# Nanobody design against a DUF86 domain-containing protein

The target was a DUF86 domain-containing protein from Actinomycetes.

Target sequence: MNDRDERSLREIVRLCDDGARLAGRGHEWYVSDDLNTPGLAAESIIIKIGENVARLSDETTAVSPQVPWSSIKRMRDRLAHHYEATDYDAVWATISIDLPRVRAEIAPLLPESPNG

Starting nanobody, numbered sequentially along the chain: QVQLVESGGGLVQVGGSLRLSCVVSGSVGFLYTIGWYRQAPGKRREMVADIDALRVTNYAGSVKGRFTISRDNAKKTSYLQMNNVKPEDTGVYYCRLEYVNDYWGQGTQVTVSS

Folding the sequences together gives this model.
Amino acid sequence: MNDRDERSLREIVRLCDDGARLAGRGHEWYVSDDLNTPGLAAESIIIKIGENVARLSDETTAVSPQVPWSSIKRMRDRLAHHYEATDYDAVWATISIDLPRVRAEIAPLLPESPNG
Amino acid sequence: QVQLVESGGGLVQVGGSLRLSCVVSGSVGFLYTIGWYRQAPGKRREMVADIDALRVTNYAGSVKGRFTISRDNAKKTSYLQMNNVKPEDTGVYYCRLEYVNDYWGQGTQVTVSS
């Protein structure tokens, strides 16, 4: 695994953890904001994850075939191009259910984090 | 392991309606695309409709306005509502799940009769 792919995987893990913190505030909070700030934040997290997935080499993605790499990229493409039709319940399911699964598959690929 | 079970096929009269169901079993979450394909005797399997994790839909031109695809994540089920059916809608309808692999159901027969 080259240094660029390692940095991208670490960023994906960090973004999954941000998603978990957002989801940890609860679904009632997520749907209650009249400006949809939680939904927009969750959407941004998913888009950034997809951008990092798109930069990964085929060699790296082949090591974890249980990660739905193509579905992650497809979701990023949809979110980036379909703003007025976004289903924020689906976004919630992604950050609260799917991203923890992705994180669990990716984290073991990374060596222990270097200090600094 | 992922399994897909179709139901709802059968005999329907021209102009009638039928609803197909595809139940997804297994530990997959919801980050997938699920859809319906059909195959008439002597023809290639063709896409009918699909729906992704954001519930964005795609339809073959031959079914637009007549068929509606949906998904209910709580029931892990995709539905294909077939309205105003025509003889050319006859065939075996297969559920397809695009995830880490492509998964297919066994197929359910739809026969449109006059």
């Amino acid at each position: 695994m080259n240094d660029r792919d390692e940095r991208s995987l670490r960023e994906i893990v960090r973004l999954c953890d941000d998603g978990a913190r957002l989801a940890g505030r609860g679904h009632e909070w997520y749907v209650s904001d009249d400006l949809n700030t939680p939904g927009l934040a969750a959407e941004s997290i998913i888009i950034k994850i997809g951008e990092n997935v798109a930069r990964l080499s085929d060699e790296t993605t082949a090591v974890s075939p249980q990660v739905p790499w193509s579905s992650i990229k497809r979701m990023r493409d949809r979110l980036a191009h379909h703003y007025e039709a976004t289903d924020y319940d689906a976004v919630w399911a992604t950050i609260s259910i799917d991203l923890p699964r992705v994180r669990a598959e990716i984290a073991p690929l990374l060596p222990e984090s270097p200090n600094g | 392991q992922v399994q897909l079970v179709e139901s709802g096929g059968g005999l329907v009269q021209v102009g009638g309606s039928l609803r197909l169901s595809c139940v997804v079993s297994g530990s997959v979450g919801f980050l997938y695309t699920i859809g319906w394909y059909r195959q008439a005797p002597g023809k290639r399997r063709e896409m009918v409709a699909d729906i992704d994790a954001l519930r964005v839909t795609n339809y073959a031109g031959s079914v637009k306005g007549r068929f509606t695809i949906s998904r209910d994540n709580a029931k892990k089920t995709s539905y294909l509502q077939m309205n105003n059916v025509k003889p050319e809608d006859t065939g075996v309808y297969y559920c397809r799940l695009e995830y880490v692999n492509d998964y297919w159901g066994q197929g359910t027969q739809v026969t449109v009769s006059s």

Every structure and binding outcome described here was predicted by computation, not measured.

## 1. Arg55 to Gly

With Arg55 to Gly in the binder's CDR2, the predicted interaction was undermined. Arginine had formed a salt bridge with target Asp87, whereas glycine made no lasting contact. The lost charge pair, or a more flexible backbone, may explain the decline. The starting design remained the reference.

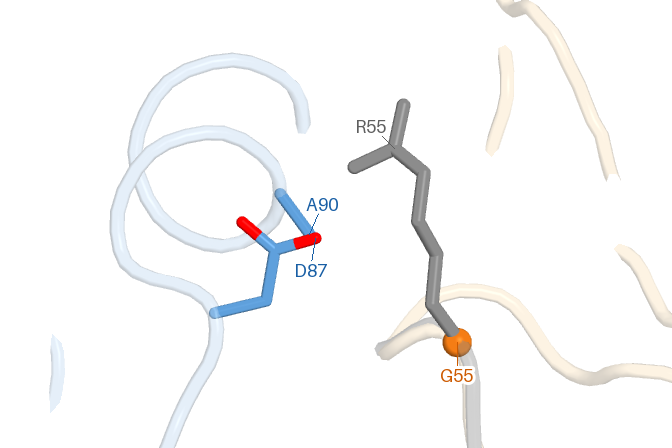
Arg55 to Gly near target Asp87 and Ala90, with the old side chain in gray, the new one in orange and target residues in blue. Dashes in these pictures mark polar contacts in a single prediction; a bond that most other predictions lack is treated as absent in the text.

## 2. Leu31 to Arg

The Leu31 to Arg variant, in CDR1, was expected to bind far more weakly than the reference. Leucine had rested against target Pro68, Ser71, Met75 and Asp98, with backbone hydrogen bonds to Ser71 and Asp98. Arginine left no reliable binding arrangement, perhaps because a long, charged side chain fitted this partly nonpolar site poorly.

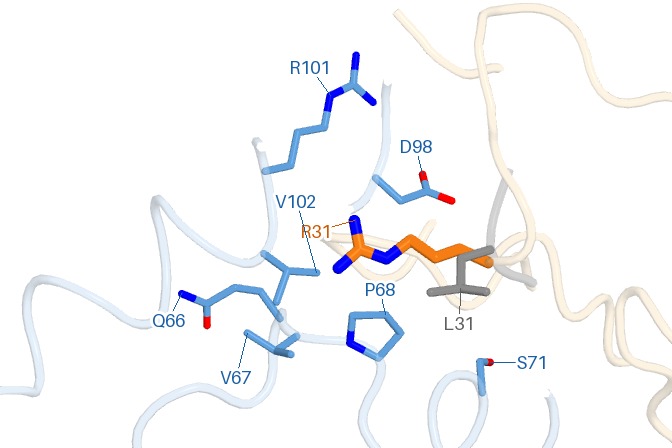
Leu31 to Arg near target Pro68, Ser71 and Asp98.

## 3. Phe30 to Gln, Leu31 to Arg and Val100 to Thr

Phe30 to Gln and Leu31 to Arg in CDR1, with Val100 to Thr in CDR3, were judged far worse for predicted binding. Phe30 had lain against target Ile97, and Val100 against the target loop of Gln66, Val67 and Pro68. With three hydrophobic side chains made polar, the binder could not be placed with confidence. Arg31 had done as much alone, so the other effects stayed unknown.

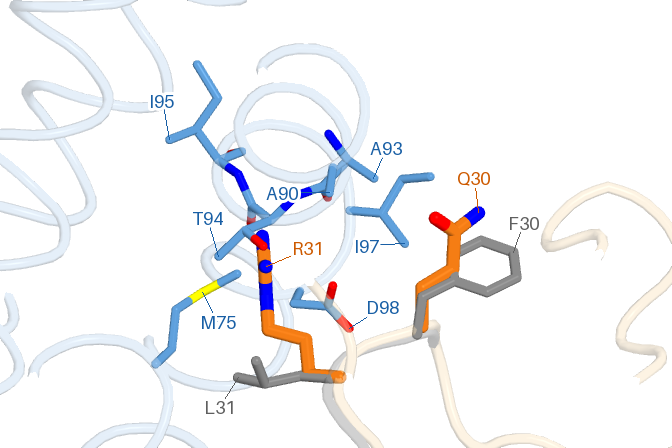
Leu31 to Arg and Phe30 to Gln, overlaid on the reference pose, near target Met75, Ile97 and Asp98.

## 4. Gly29 to Asp

Gly29 to Asp in CDR1 severely undermined the modelled interaction. Glycine had only grazed target Ile97, Asp98 and Arg101, yet its replacement left the pose uncertain. The position may have lacked room for a side chain or needed glycine's backbone freedom, and repulsion from Asp98 could have contributed.

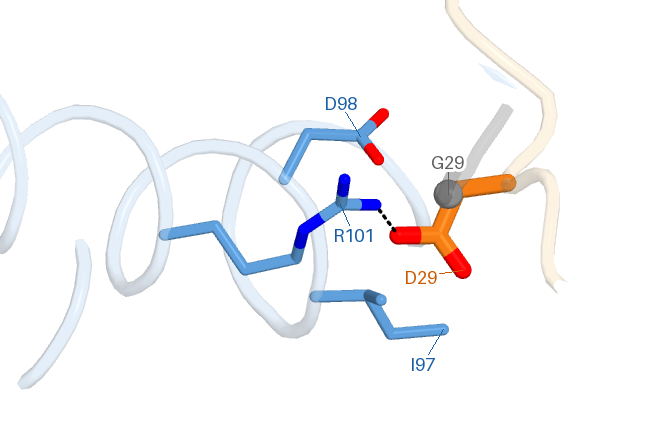
Gly29 to Asp near target Ile97, Asp98 and Arg101.

## 5. Gly29 to Glu, Asp52 to Tyr and Leu54 to Arg

The variant combining Gly29 to Glu with the CDR2 mutations Asp52 to Tyr and Leu54 to Arg was predicted to bind much more weakly, and had no dependable pose. Asp52 had formed a salt bridge with target Arg78, while Leu54 had leaned on target Met75, Arg78 and Leu79. Removing an acid and adding a base beside Arg78 was plausibly unfavorable, but could not be separated from the loss of Gly29.

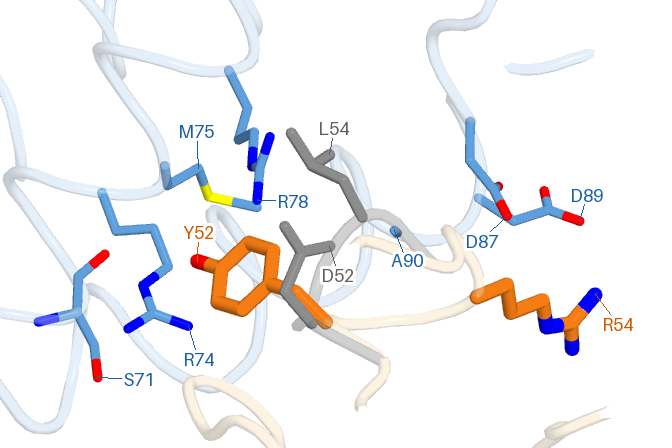
Leu54 to Arg and Asp52 to Tyr, overlaid on the reference pose, near target Arg74, Met75 and Arg78.

## 6. Phe30 to His

The Phe30 to His variant was compared with the reference, and its computed binding was worse. The backbone hydrogen bond to target Asp98 survived, but the ring met target Ala93 instead of Ile97. Histidine, smaller and more polar, probably covered this nonpolar helical surface less well.

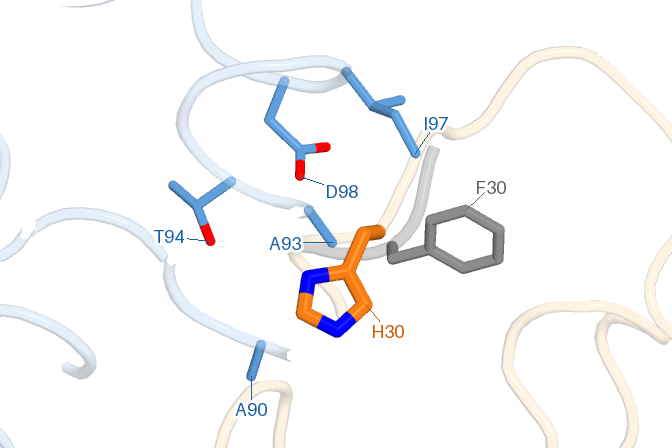
Phe30 to His near target Ala93, Ile97 and Asp98.

## 7. Gly29 to Leu, Leu31 to Phe and Tyr99 to Ser

Together, Gly29 to Leu, Leu31 to Phe and the CDR3 mutation Tyr99 to Ser greatly weakened the predicted interaction. No convincing complex emerged. Both CDR1 positions had gained bulk near target Asp98, and Tyr99 had lost the ring that lay against target Pro68. No single mutation could be blamed, and the starting design was still the reference.

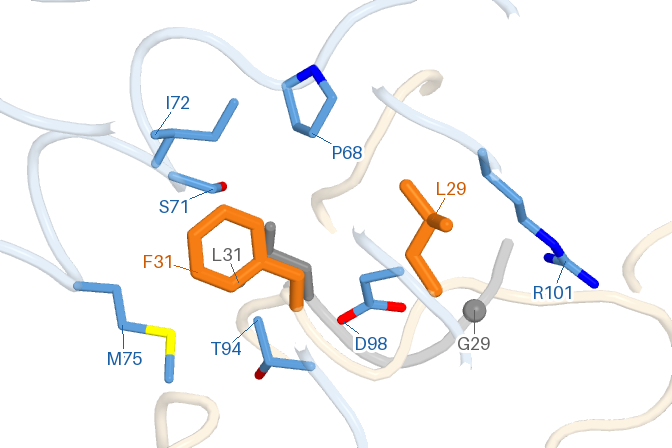
Leu31 to Phe and Gly29 to Leu near target Pro68, Met75, Asp98 and Arg101.

## 8. Thr33 to Glu, Arg55 to Lys and Val100 to Tyr

The variant with Thr33 to Glu in CDR1, Arg55 to Lys and Val100 to Tyr was expected to bind more strongly than the reference. Tyr100 kept valine's contacts with target Gln66, Val67 and Pro68 and also reached Arg101 and Glu105 on a target helix. Neither Glu33 nor Lys55 held a steady contact, so the hydrogen bond to target Arg74 and the salt bridge to target Asp87 were lost.

The pose shifted as well. Binder Phe30 moved from target Ile97 to Met75 and Ala90, and binder Asp52 gained a salt bridge with target Arg74. Binder Ser27 lost its hydrogen bond to target Arg101, and binder Leu31 its backbone bond to target Ser71. This variant alone could not assign credit, but all three mutations were carried into the new reference.

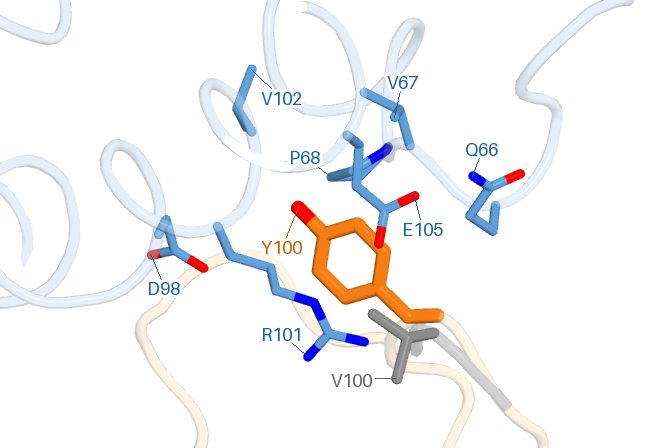
Val100 to Tyr, with the old binder overlaid on the new pose, near target Val67, Pro68, Arg101 and Glu105.

## 9. Tyr100 to Asp

Tyr100 to Asp was judged worse than the new reference in predicted binding. Of tyrosine's target partners, aspartate kept only Gln66. The pose moved, returning binder Phe30 to target Ile97 and drawing binder Leu31 away from target Pro68. A short, charged side chain apparently could not span the site between loop and helix.

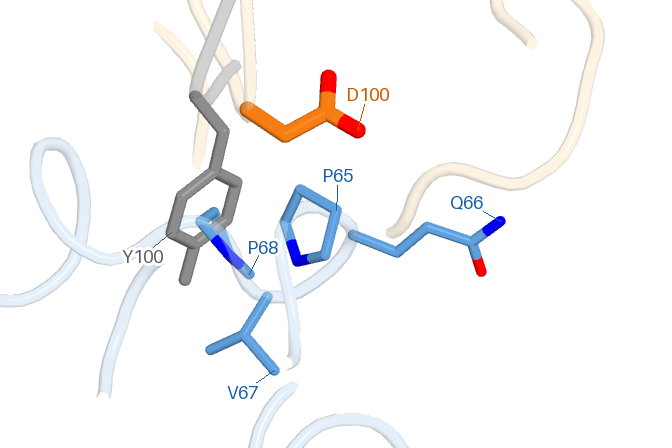
Tyr100 to Asp, with the old binder overlaid on the new pose, near target Pro65, Gln66, Val67 and Pro68.

## 10. Tyr100 to Val

Reverting Tyr100 to Val undermined the modelled interaction. Valine touched the target loop from Pro65 to Pro68 but not Arg101 or Glu105. The pose shifted: binder Phe30 went back to target Ile97, and binder Glu33 replaced Asp52 as the salt-bridge partner of target Arg74. Because Glu33 and Lys55 were still present, this showed that Tyr100 had contributed to the earlier gain.

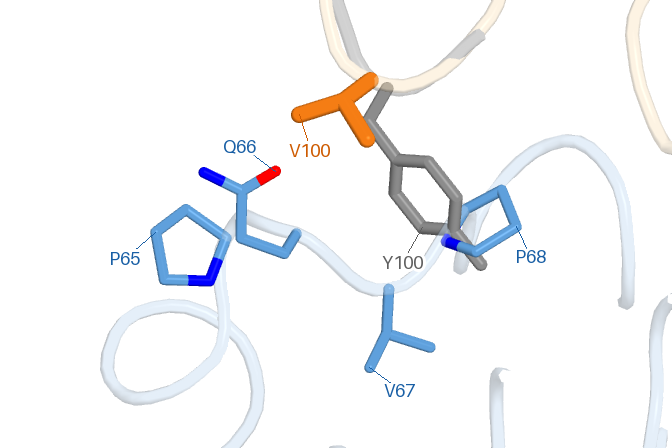
Tyr100 to Val, with the old binder overlaid on the new pose, near target Pro65, Gln66, Val67 and Pro68.

## 11. Phe30 to Tyr

The Phe30 to Tyr variant was predicted to bind more weakly than the reference. The ring left target Met75 and Ala90 for Ala93 and Ile97, keeping the backbone bond to target Asp98. In the altered pose, binder Asp52 lost its salt bridge with target Arg74. As with histidine, a polar group on the ring seemed ill suited to this surface.

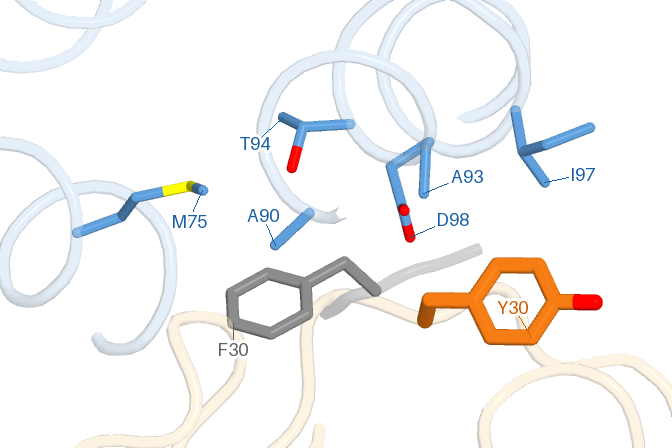
Phe30 to Tyr near target Met75, Ala90, Ala93 and Ile97.

## 12. Tyr100 to Trp

Set against the reference, Tyr100 to Trp was far worse in computed binding. Tryptophan kept all of tyrosine's partners and added target Val102, while binder Glu33 gained a salt bridge with target Arg74. Binder Leu54, however, lost its contact with target Ser71 and its backbone bond to target Arg78. The larger ring may have disturbed how the binder sat, but the contacts did not explain so steep a decline.

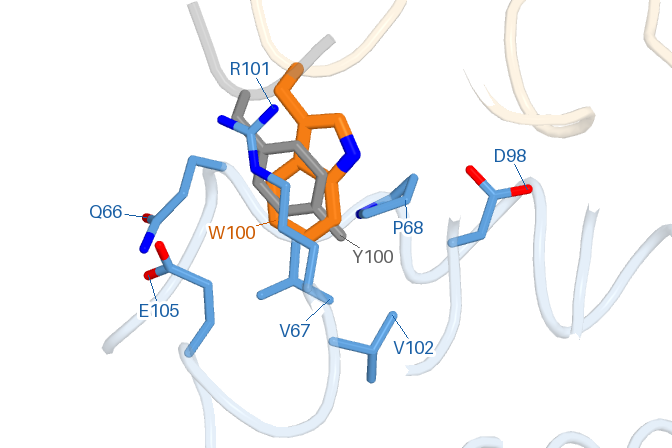
Tyr100 to Trp near target Pro68, Arg101, Val102 and Glu105.

## 13. Leu31 to Phe

Leu31 to Phe left the predicted strength of the interaction about the same. Phenylalanine preserved leucine's contacts with target Pro68, Ser71 and Asp98, including the backbone bond to Asp98, and added Ile72, Met75 and Thr94. The site evidently had room for a larger hydrophobic group without rewarding it. The reference kept Leu31.

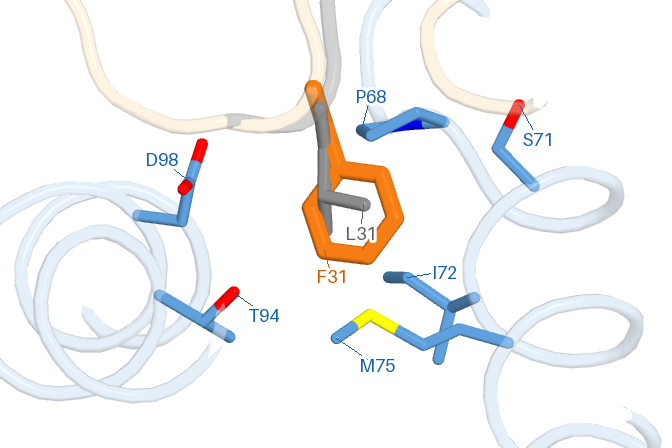
Leu31 to Phe near target Pro68, Ser71, Ile72, Met75, Thr94 and Asp98.

## 14. Leu31 to Val

The Leu31 to Val variant was expected to bind far more weakly, and its placement on the target was unreliable. Valine is shorter than leucine and branches next to the backbone, so it may have fallen short of target Pro68 and Ser71 or disturbed the backbone bond to target Asp98. Hydrophobicity alone appeared insufficient.

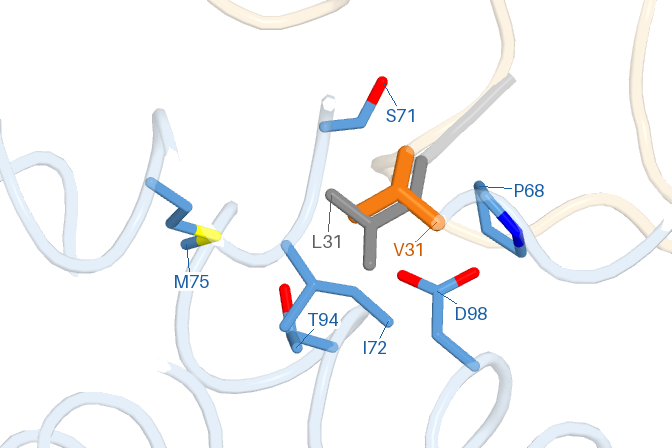
Leu31 to Val near target Pro68, Ser71, Met75 and Asp98.

## 15. Leu54 to Asn, Lys55 to Asp and Tyr100 to Val

Leu54 to Asn, Lys55 to Asp and Tyr100 to Val were together judged far worse in predicted binding, with no trustworthy pose. Leu54 had covered target Ser71, Arg74, Met75 and Arg78, while Lys55 had no steady partner. Val100 alone had cost less, suggesting further harm from the CDR2 mutations, perhaps through lost hydrophobic packing or an acid placed near target Asp87.

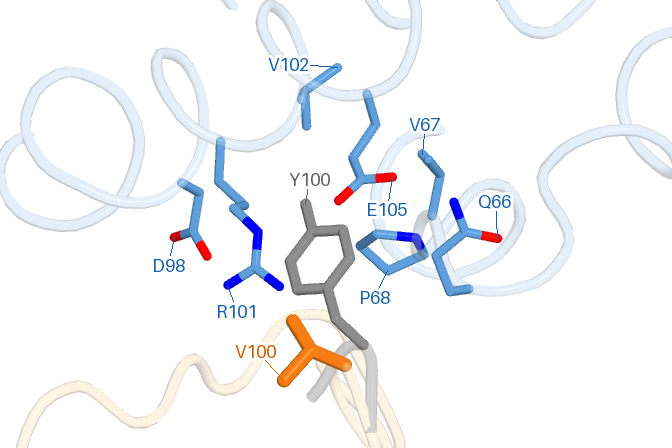
Tyr100 to Val, overlaid on the reference pose, near target Val67, Pro68, Arg101 and Glu105.

## 16. Leu31 to Arg

Leu31 to Arg, now made in the Tyr100 reference, sharply undermined the modelled interaction. Leucine's packing against target Pro68, Ser71 and Asp98 again gave way to an unresolved pose. The nearby acid of Asp98 apparently did not compensate for putting a charge in this site.

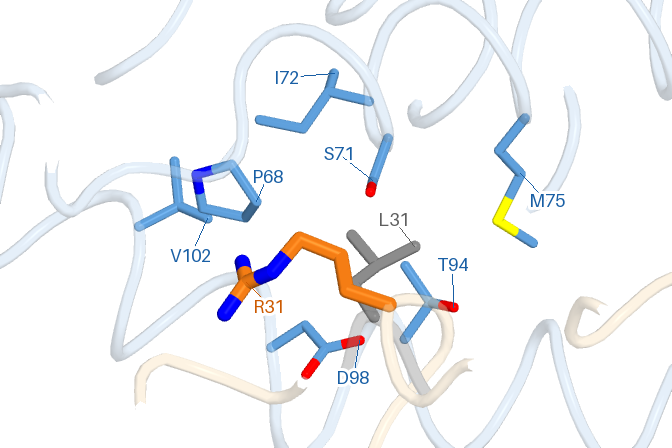
Leu31 to Arg near target Pro68, Ser71, Met75 and Asp98.

## 17. Leu31 to Met, Leu54 to Trp and Tyr100 to Trp

The variant with Leu31 to Met, Leu54 to Trp and Tyr100 to Trp was predicted to bind much more weakly. Met31 exchanged target Pro68 and Ser71 for Ile72 and Met75. Trp54 kept target Met75 and Arg78 but lost Ser71, Arg74 and the backbone bond to Arg78. Trp100 again added target Val102, and since it had been very costly alone, the other mutations could not be judged.

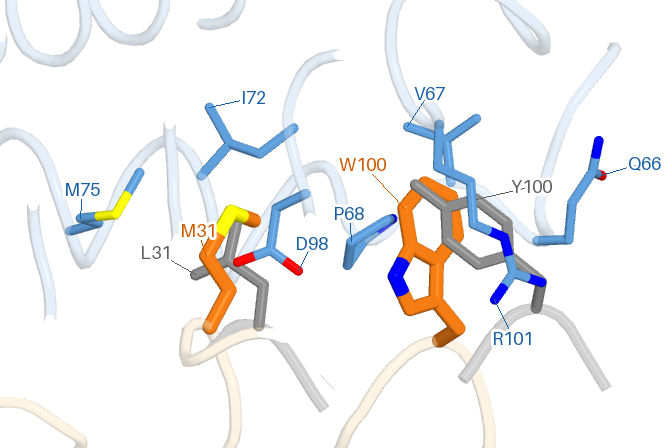
Tyr100 to Trp and Leu31 to Met near target Pro68, Ile72, Met75 and Arg101.

## 18. Gly29 to Trp, Phe30 to Gln and Leu31 to Arg

Gly29 to Trp, Phe30 to Gln and Leu31 to Arg were assessed together, and computed binding was far worse. No credible pose remained. Gly29 had skimmed target Ala93, Ile97 and Asp98, while Phe30 and Leu31 had flanked Asp98 with hydrophobic contacts and bonded to it through their backbones. Arg31 could account for the result by itself, though added bulk at 29 and polarity at 30 may have contributed.

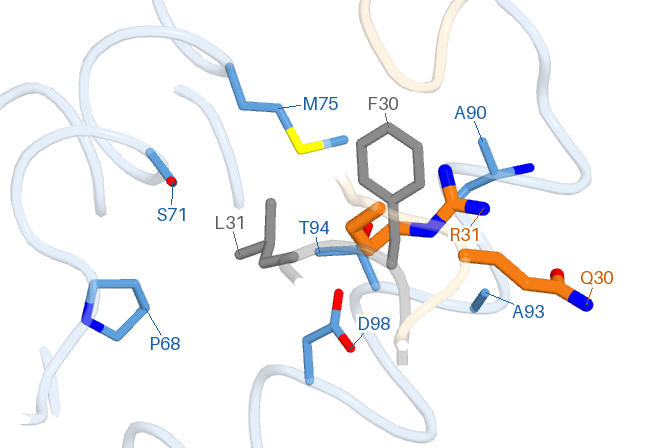
Leu31 to Arg and Phe30 to Gln near target Pro68, Met75, Ala90 and Asp98.

## 19. Tyr100 to Phe

With Tyr100 to Phe, the predicted interaction was reinforced. The ring kept target Val67, Pro68, Arg101 and Glu105, gave up Gln66 and gained Val102. Removing the hydroxyl probably let it settle against the nonpolar parts of the site without tryptophan's bulk. This variant became the reference.

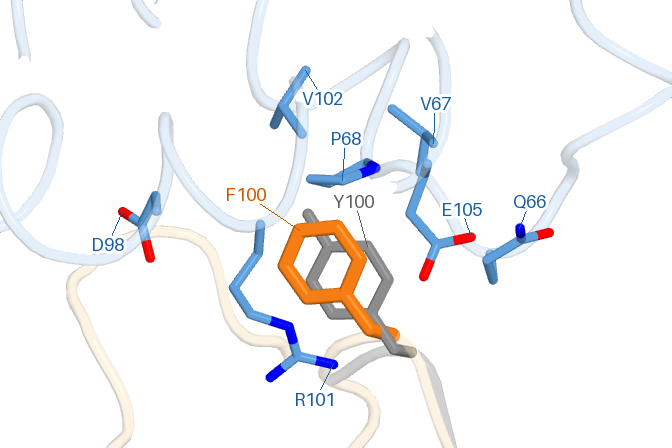
Tyr100 to Phe near target Val67, Pro68, Arg101, Val102 and Glu105.

## The final design

The best design overall carried Thr33 to Glu, Arg55 to Lys and Val100 to Phe. It was predicted to bind far better than the starting nanobody, with a confidently modelled interface.

Final sequence: QVQLVESGGGLVQVGGSLRLSCVVSGSVGFLYEIGWYRQAPGKRREMVADIDALKVTNYAGSVKGRFTISRDNAKKTSYLQMNNVKPEDTGVYYCRLEYFNDYWGQGTQVTVSS

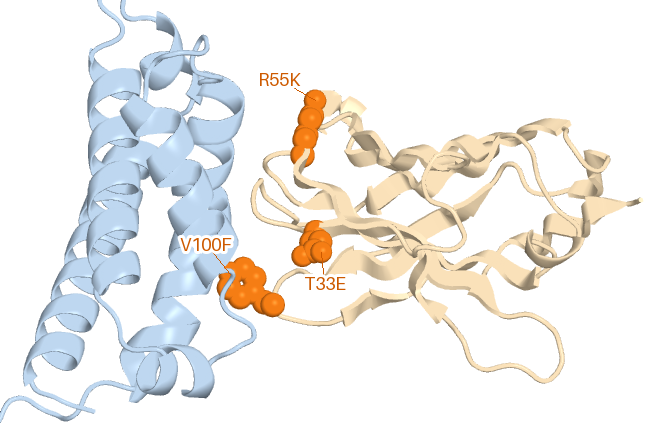
The final complex, with the target in pale blue, the binder in pale orange and the side chains changed from the start as orange spheres.

## What this target wants from a binder

The predictions favored a medium-sized, nonpolar ring at binder position 100, bridging target Val67 and Pro68 on the loop and Arg101, Val102 and Glu105 on the helix. Phenylalanine did best and tyrosine came next. Valine and aspartate lacked the reach, and tryptophan fared much worse despite its extensive contacts.

In CDR1, they favored Phe30 against target Met75 and Ala90, and leucine or phenylalanine at 31 against target Pro68 and Ser71. Both positions bonded to target Asp98 through the backbone, and binder Tyr99 also hydrogen-bonded to it in the final model. Polar rings at 30, arginine or valine at 31, and every tested replacement of Gly29 were disfavored, though only aspartate was tried there alone.

In CDR2, the favored design paired Asp52 with target Arg74, laid Leu54 along target Arg74, Met75 and Arg78, and rested Val56 on Arg74. Positions 52 and 54 were changed only in combinations and 56 not at all, so their preferences were less certain. Glu33 and Lys55 were retained without evidence of a benefit of their own. Overall, the predictions favored well-fitted hydrophobic side chains over extra bulk or added charge.